User: The target is a tetratricopeptide repeat protein from Rummeliibacillus pycnus.
Target sequence: MNIDKLKEEYGKLSEFIYFDGSQYFREQTSSIQRVKKFIEDAEQIINLSLINQELYFLYSTLGYAYRVINEANQAIYYFKKCLNLDEHHPKWRIVTLIRLGEAYKYANLHKKALQLFDCALNLSIDFQITNYKDFIFQHKGKCLMELGEIEFAKEYLYEALKIRKVSGHVELIQSTQTVLDYLNNNNRFE
Starting minibinder: SLEKLVEELERLLRELREAVEAGDLEKADKTYKQIIYISSEIEDYLAFGPGISPADQAMKPSR

Predicted starting complex, target first:
Amino acid sequence: MNIDKLKEEYGKLSEFIYFDGSQYFREQTSSIQRVKKFIEDAEQIINLSLINQELYFLYSTLGYAYRVINEANQAIYYFKKCLNLDEHHPKWRIVTLIRLGEAYKYANLHKKALQLFDCALNLSIDFQITNYKDFIFQHKGKCLMELGEIEFAKEYLYEALKIRKVSGHVELIQSTQTVLDYLNNNNRFE
Amino acid sequence: SLEKLVEELERLLRELREAVEAGDLEKADKTYKQIIYISSEIEDYLAFGPGISPADQAMKPSR
Repeated sequence: MNIDKLKEEYGKLSEFIYFDGSQYFREQTSSIQRVKKFIEDAEQIINLSLINQELYFLYSTLGYAYRVINEANQAIYYFKKCLNLDEHHPKWRIVTLIRLGEAYKYANLHKKALQLFDCALNLSIDFQITNYKDFIFQHKGKCLMELGEIEFAKEYLYEALKIRKVSGHVELIQSTQTVLDYLNNNNRFE
Repeated sequence: SLEKLVEELERLLRELREAVEAGDLEKADKTYKQIIYISSEIEDYLAFGPGISPADQAMKPSR
């Protein structure tokens, strides 16, 4: 097993990943076994002599894989290892903060997740790296939706949608629109 | 391209020097942060060439 083969294996995981509308559109897997196979293969090479770019790939994809099998504490562990690697890499740190926030949300630590999304936004402003703002707003919106803060959730989701429509990426647009359609078609109970 | 990244770094270094000489520490801080960012992009390019690095492949947050 090497990095190139692991990249191919990671790319195929999308066949077994779906957004679960009954679970606030959290990502879930249709095959825990296939995702665990990736985890096993990635963990076998973690002790090799890897450059930081390769090690960042391992930790970030392990964090993702553990999140989608609902092992949120392991996801947090690996995304924190990413933070140890992203010194002098502000793009890496922004993305890691977003993904760590998602992992905290899966651990049902929603307020911690919101703090991390806000940290990512502040870093985006400080370094003038603006191409992740739609992801920050999307995930903050979904986190607020899970907390029952429906009007604030819609505000962030509409901001994400506005950005995504300008960039024209159909899959991103559809992801945000699906959540907004759900919120607009359902009555809030509070 | 690497050539464009190096040209951008040269421009940012001139901007940083000018900001420091003018005593504009807010502009110097913003320029320095851009230098850090461009330097990290050069590092990635040198590691993997014009292709996508493993880090870049992993860099897409969930939809």
All structures and binding effects here are model predictions, so experiments might show something different.

The first mutant changes binder I to N at position 36, in helix 2, where isoleucine rests against target H88, P90 and F127. What happens?

Advisor: It is predicted to bind much worse, and no reliable bound structure emerges. Polar asparagine probably suits this largely nonpolar patch poorly. The starting design remains the parent.

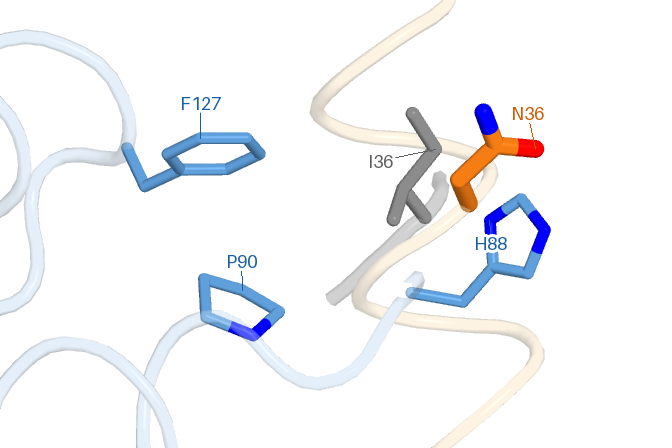
I to N at position 36 near target H88, P90 and F127, with the old side chain gray, the new one orange and target residues blue. Only one of the repeated predictions is pictured each time, with dashes for its possible hydrogen bonds; the description keeps to bonds found in a majority of the models.

User: What about K to R at position 30, Q to E at 57 and P to R at 61 together? K30 grazes target Q128, Q57 lies against K7 and F57, and P61, in the tail, meets V95, I98, Y132 and F135.

Advisor: This mutant is predicted to bind better and becomes the parent. Positions 30 and 57 keep their partners, while R61 occupies a different patch, target Y10, G11, S14 and Y64, hydrogen bonding to the G11 backbone. That move may help, as may an acid near K7, but the mutations' effects cannot be separated.

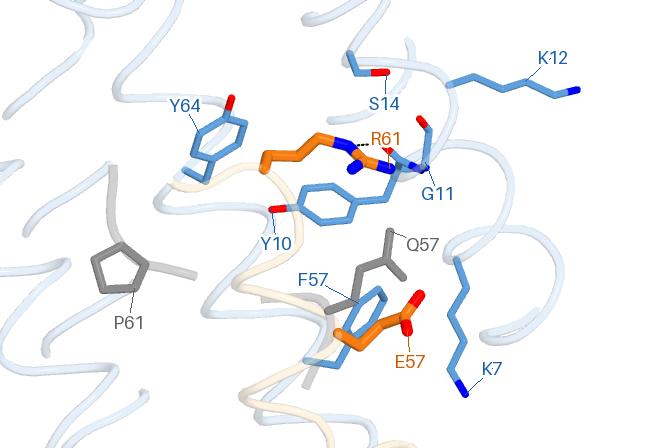
P to R at position 61 and Q to E at 57 near target K7, Y10, F57 and Y64, with the old binder laid onto the new pose.

User: And Q to A at position 34, which leans on target Q128?

Advisor: The mutation is predicted to be harmful. Alanine makes no lasting target contact, probably because it is too short.

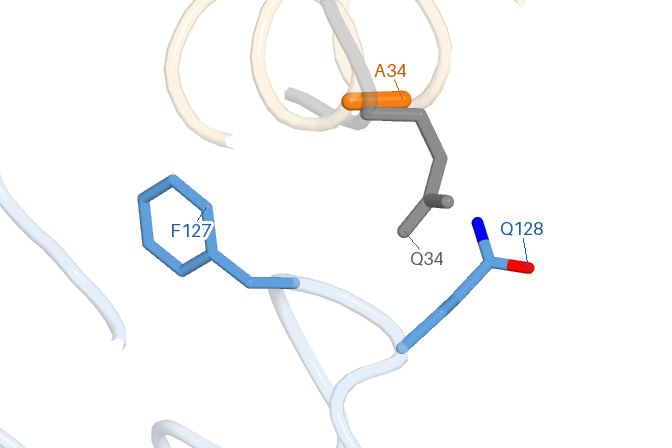
Q to A at position 34 beside target F127 and Q128.

User: How does I to L at position 36 fare against target H88, P90 and F127?

Advisor: The mutant is predicted to bind more weakly. Leucine keeps only F127. It is similarly hydrophobic but branches farther from the backbone, so shape seems to matter too.

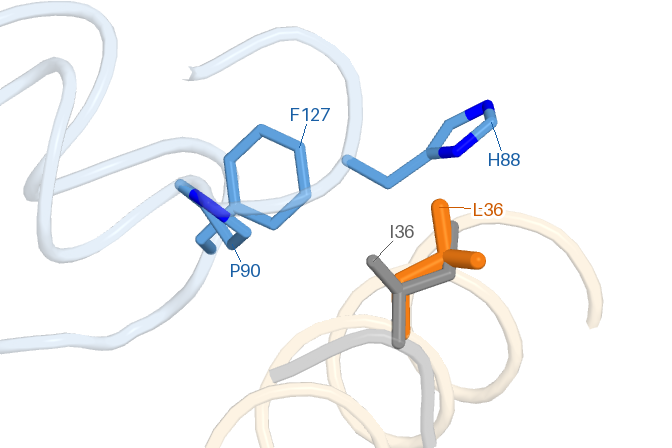
I to L at position 36 near target H88, P90 and F127.

User: Take E to K at position 43, F to N at 48 and E to K at 57. E43 hydrogen bonds to target Q53 and H89, F48 touches K7, Q53, E54 and F57, and E57 meets K7 and F57.

Advisor: Together they are predicted to be harmless, with no gain, so the parent stays. K43 forms a salt bridge with target D86, N48 only brushes Q53, and K57 loses steady contact. Gains and losses may cancel.

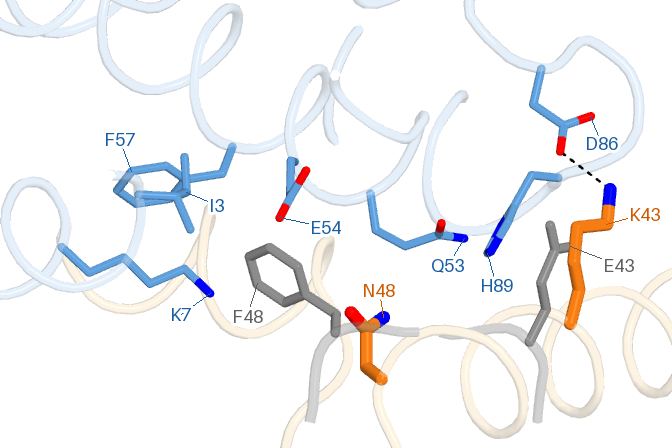
F to N at position 48 and E to K at 43 near target Q53, F57, D86 and H89.

User: What about Y to F at position 37, which sits against target P90, K91 and I129?

Advisor: This one is predicted to bind far more weakly. Phenylalanine keeps all three partners, so the contacts do not explain the drop. The missing hydroxyl may matter, though no hydrogen bond to the target is seen for it.

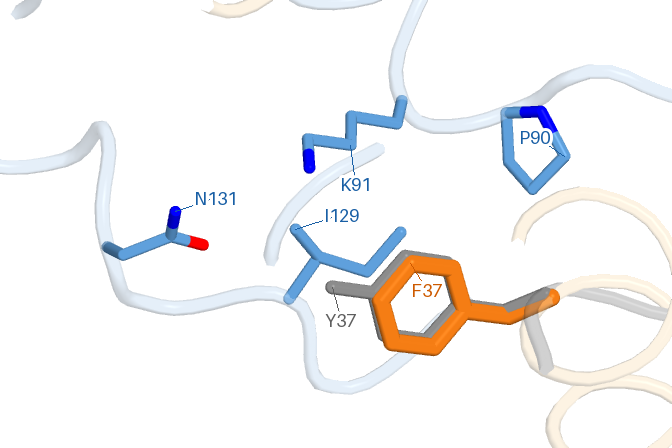
Y to F at position 37 near target P90, K91 and I129.

User: And A to F at position 47, where alanine touches target Q53?

Advisor: It is predicted to bind worse. The ring adds target I51 and E54, but binder D44 loses its hydrogen bond to Q53, and F48 loses K7 and E54. The bulk probably displaces its neighbors.

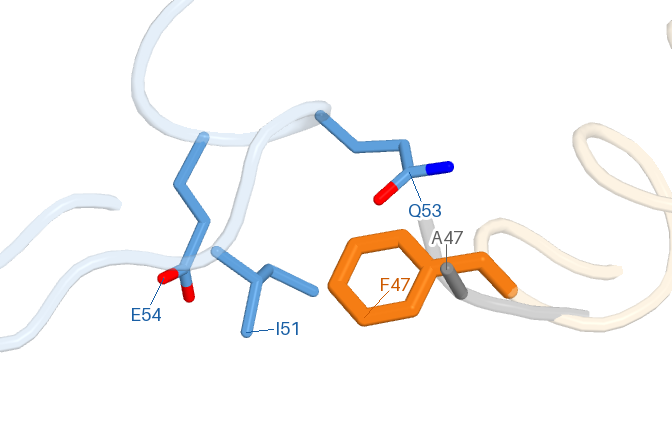
A to F at position 47 near target I51, Q53 and E54.

User: How about Q to T at position 34, the glutamine against target Q128?

Advisor: That is predicted to be harmful. Threonine only skims target F127 and Q128. Together with alanine, it suggests that this position needs reach, and polarity alone is not enough.

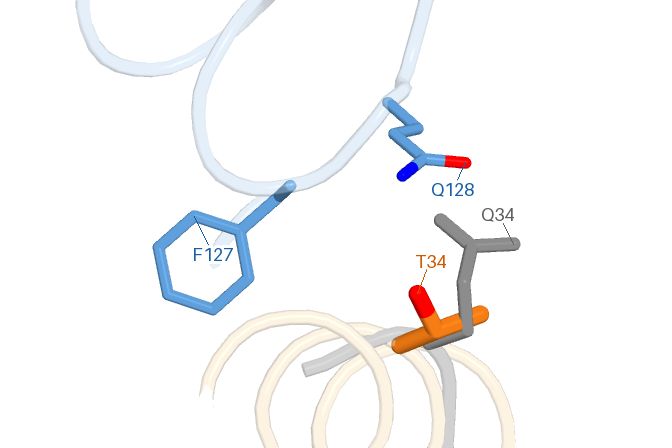
Q to T at position 34 beside target F127 and Q128.

User: Consider A to L at position 58, in helix 3. Its backbone hydrogen bonds to target Y10 and R99.

Advisor: The mutant is predicted to bind about as well as the parent, which stays. Leucine contacts target Y10, Y56, F57, S60 and R99, but those hydrogen bonds no longer appear, and binder M59 loses R99. The added packing may merely offset the losses.

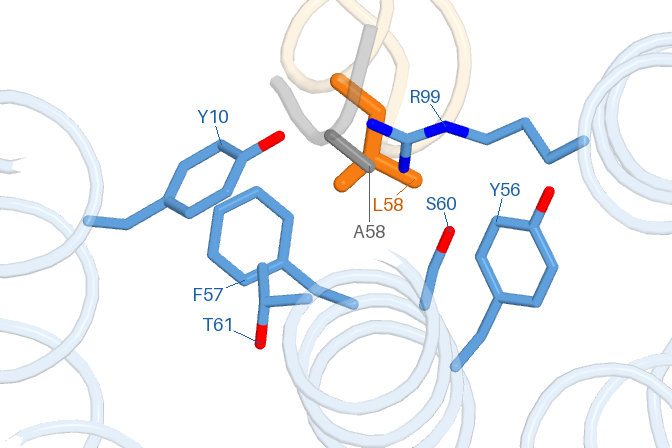
A to L at position 58 among target Y10, Y56, F57, S60 and R99.

User: What does Y to D at position 37 do beside target P90, K91 and I129?

Advisor: It is predicted to bind more weakly. Aspartate keeps P90 and I129 but loses K91, forming no salt bridge. Both replacements suggest a preference for the whole tyrosine side chain, though why phenylalanine fares worse than aspartate is unclear.

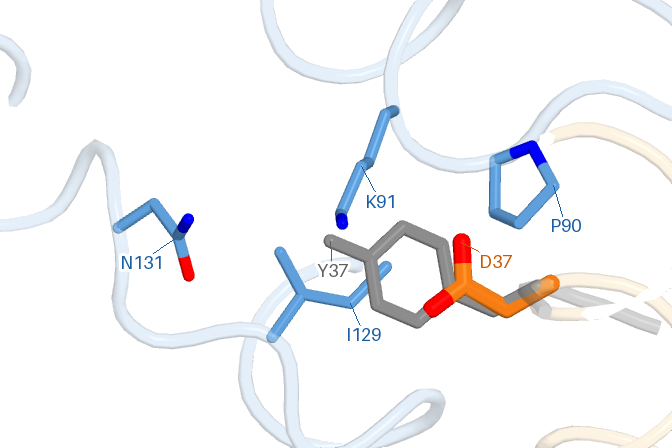
Y to D at position 37 near target P90, K91 and I129.

User: And A to P at position 58, with its backbone bonds to target Y10 and R99?

Advisor: Proline is predicted to be very harmful, leaving no trustworthy pose. Since leucine is tolerated, size is an unlikely cause. Proline lacks a backbone NH and probably distorts this helix.

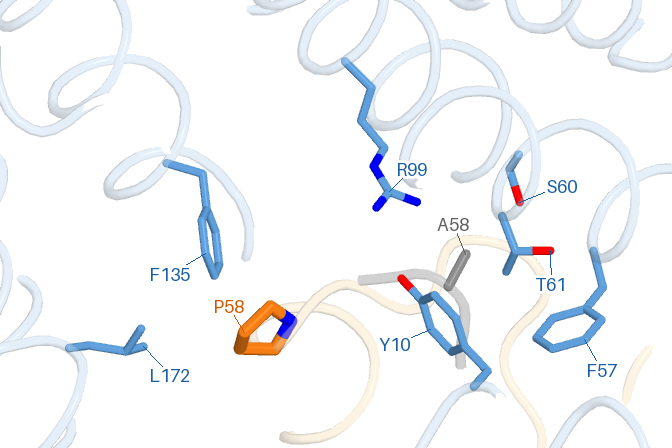
A to P at position 58 near target Y10 and R99, with the mutant laid onto the parent's pose.

User: What about E to R at position 57, next to target K7 and F57?

Advisor: The mutant is predicted to bind worse. Arginine keeps both contacts but brings positive charge close to K7, so repulsion is plausible. The earlier lysine here lost its contacts, and its companion mutations may have masked a cost.

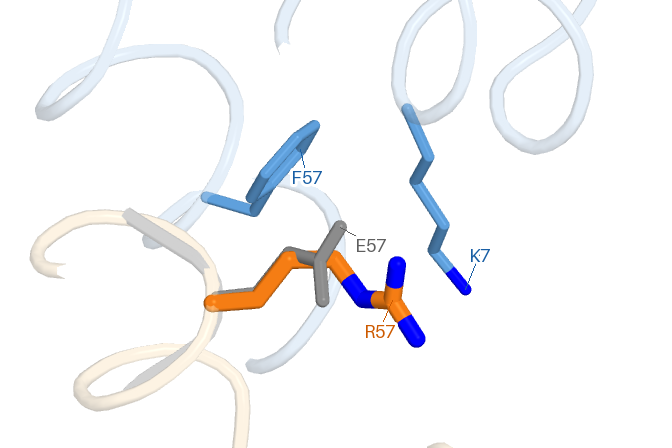
E to R at position 57 beside target K7 and F57.

User: How does F to L at position 48 fare? The ring touches target K7, Q53, E54 and F57.

Advisor: It is predicted to bind more tightly, making it the new parent. Leucine touches only Q53, but binder Q34 gains a hydrogen bond to the target F127 backbone, and M59 gains I98 and Y132. A smaller side chain may let the binder settle better, despite some lost contacts.

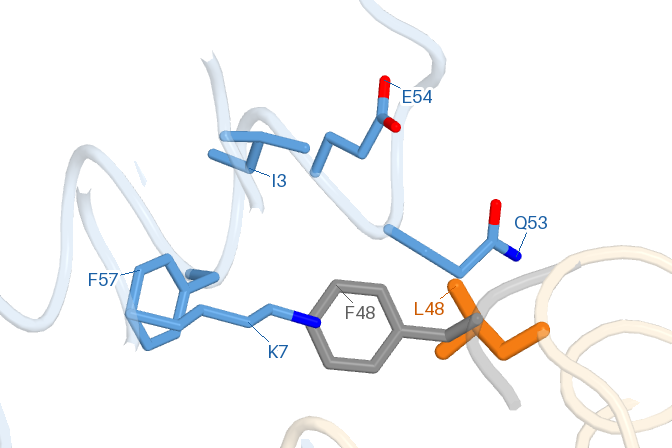
F to L at position 48 near target K7, Q53, E54 and F57.

User: And R to L at position 61? Arginine lies along target Y10, G11, S14 and Y64, hydrogen bonding to the Y10 and G11 backbone.

Advisor: This mutation is predicted to be helpful and is carried forward. Leucine gives up the hydrogen bonds but keeps Y10, S14 and Y64, while binder E57 regains K7 and F57. The two tyrosines probably favor a nonpolar neighbor over a charged one.

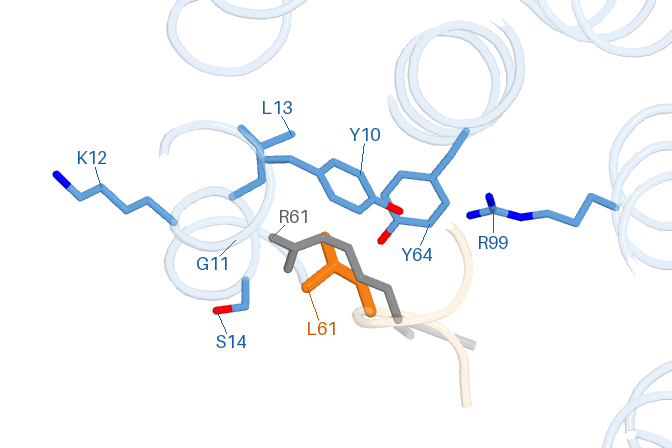
R to L at position 61 near target Y10, S14 and Y64.

User: What about E to R at position 43, L to M at 48 and K to T at 60? E43 hydrogen bonds to target H89, L48 touches Q53, and K60 grazes Y10 and G11.

Advisor: The combination is predicted to bind much worse, so the parent stays. R43 pairs with target D86 and bonds to the H88 backbone, M48 keeps Q53, and T60 brushes R99. Binder Y37 loses P90, and D44 loses its hydrogen bond to W92. Helix 2 may shift unfavorably, but no single mutation can be blamed.

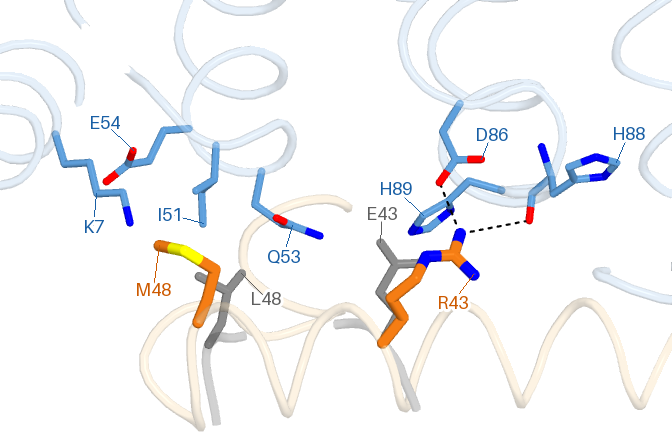
E to R at position 43 and L to M at 48 near target Q53, D86, H88 and H89.

User: Which design is best overall?

Advisor: The current parent, predicted to bind far better than the start. It carries K to R at position 30, F to L at 48, Q to E at 57 and P to L at 61.
Final sequence: SLEKLVEELERLLRELREAVEAGDLEKADRTYKQIIYISSEIEDYLALGPGISPADEAMKLSR

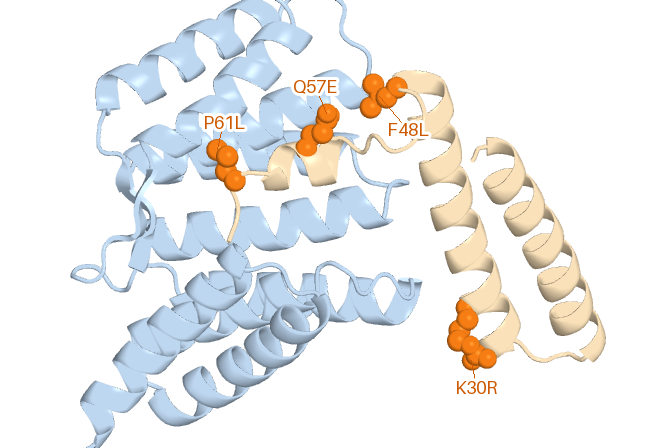
The final complex, with the target pale blue, the binder pale orange and side chains that differ from the start as orange spheres.

User: What does this target want from a binder?

Advisor: In helix 2, the predictions favor a long glutamine at 34 reaching target F127 and Q128, isoleucine at 36 against P90 and F127, and tyrosine at 37 against P90, K91 and I129. Near target Q53, they favor a small residue at 47 and leucine over phenylalanine at 48. Farther along, they favor glutamate at 57, which forms a salt bridge with target K7 in the final design, alanine or leucine at 58, and leucine at 61 between Y10 and Y64.

Other contacts look important but are untested by mutation: binder E41 and D56 pair with target K91, D44 bonds to Q53 and W92, M59 meets V95 and F135, and R63 pairs with E171.

The predictions disfavor short side chains at 34, replacing I36 or Y37 even conservatively, a bulky ring at 47, arginine at 57 and proline at 58.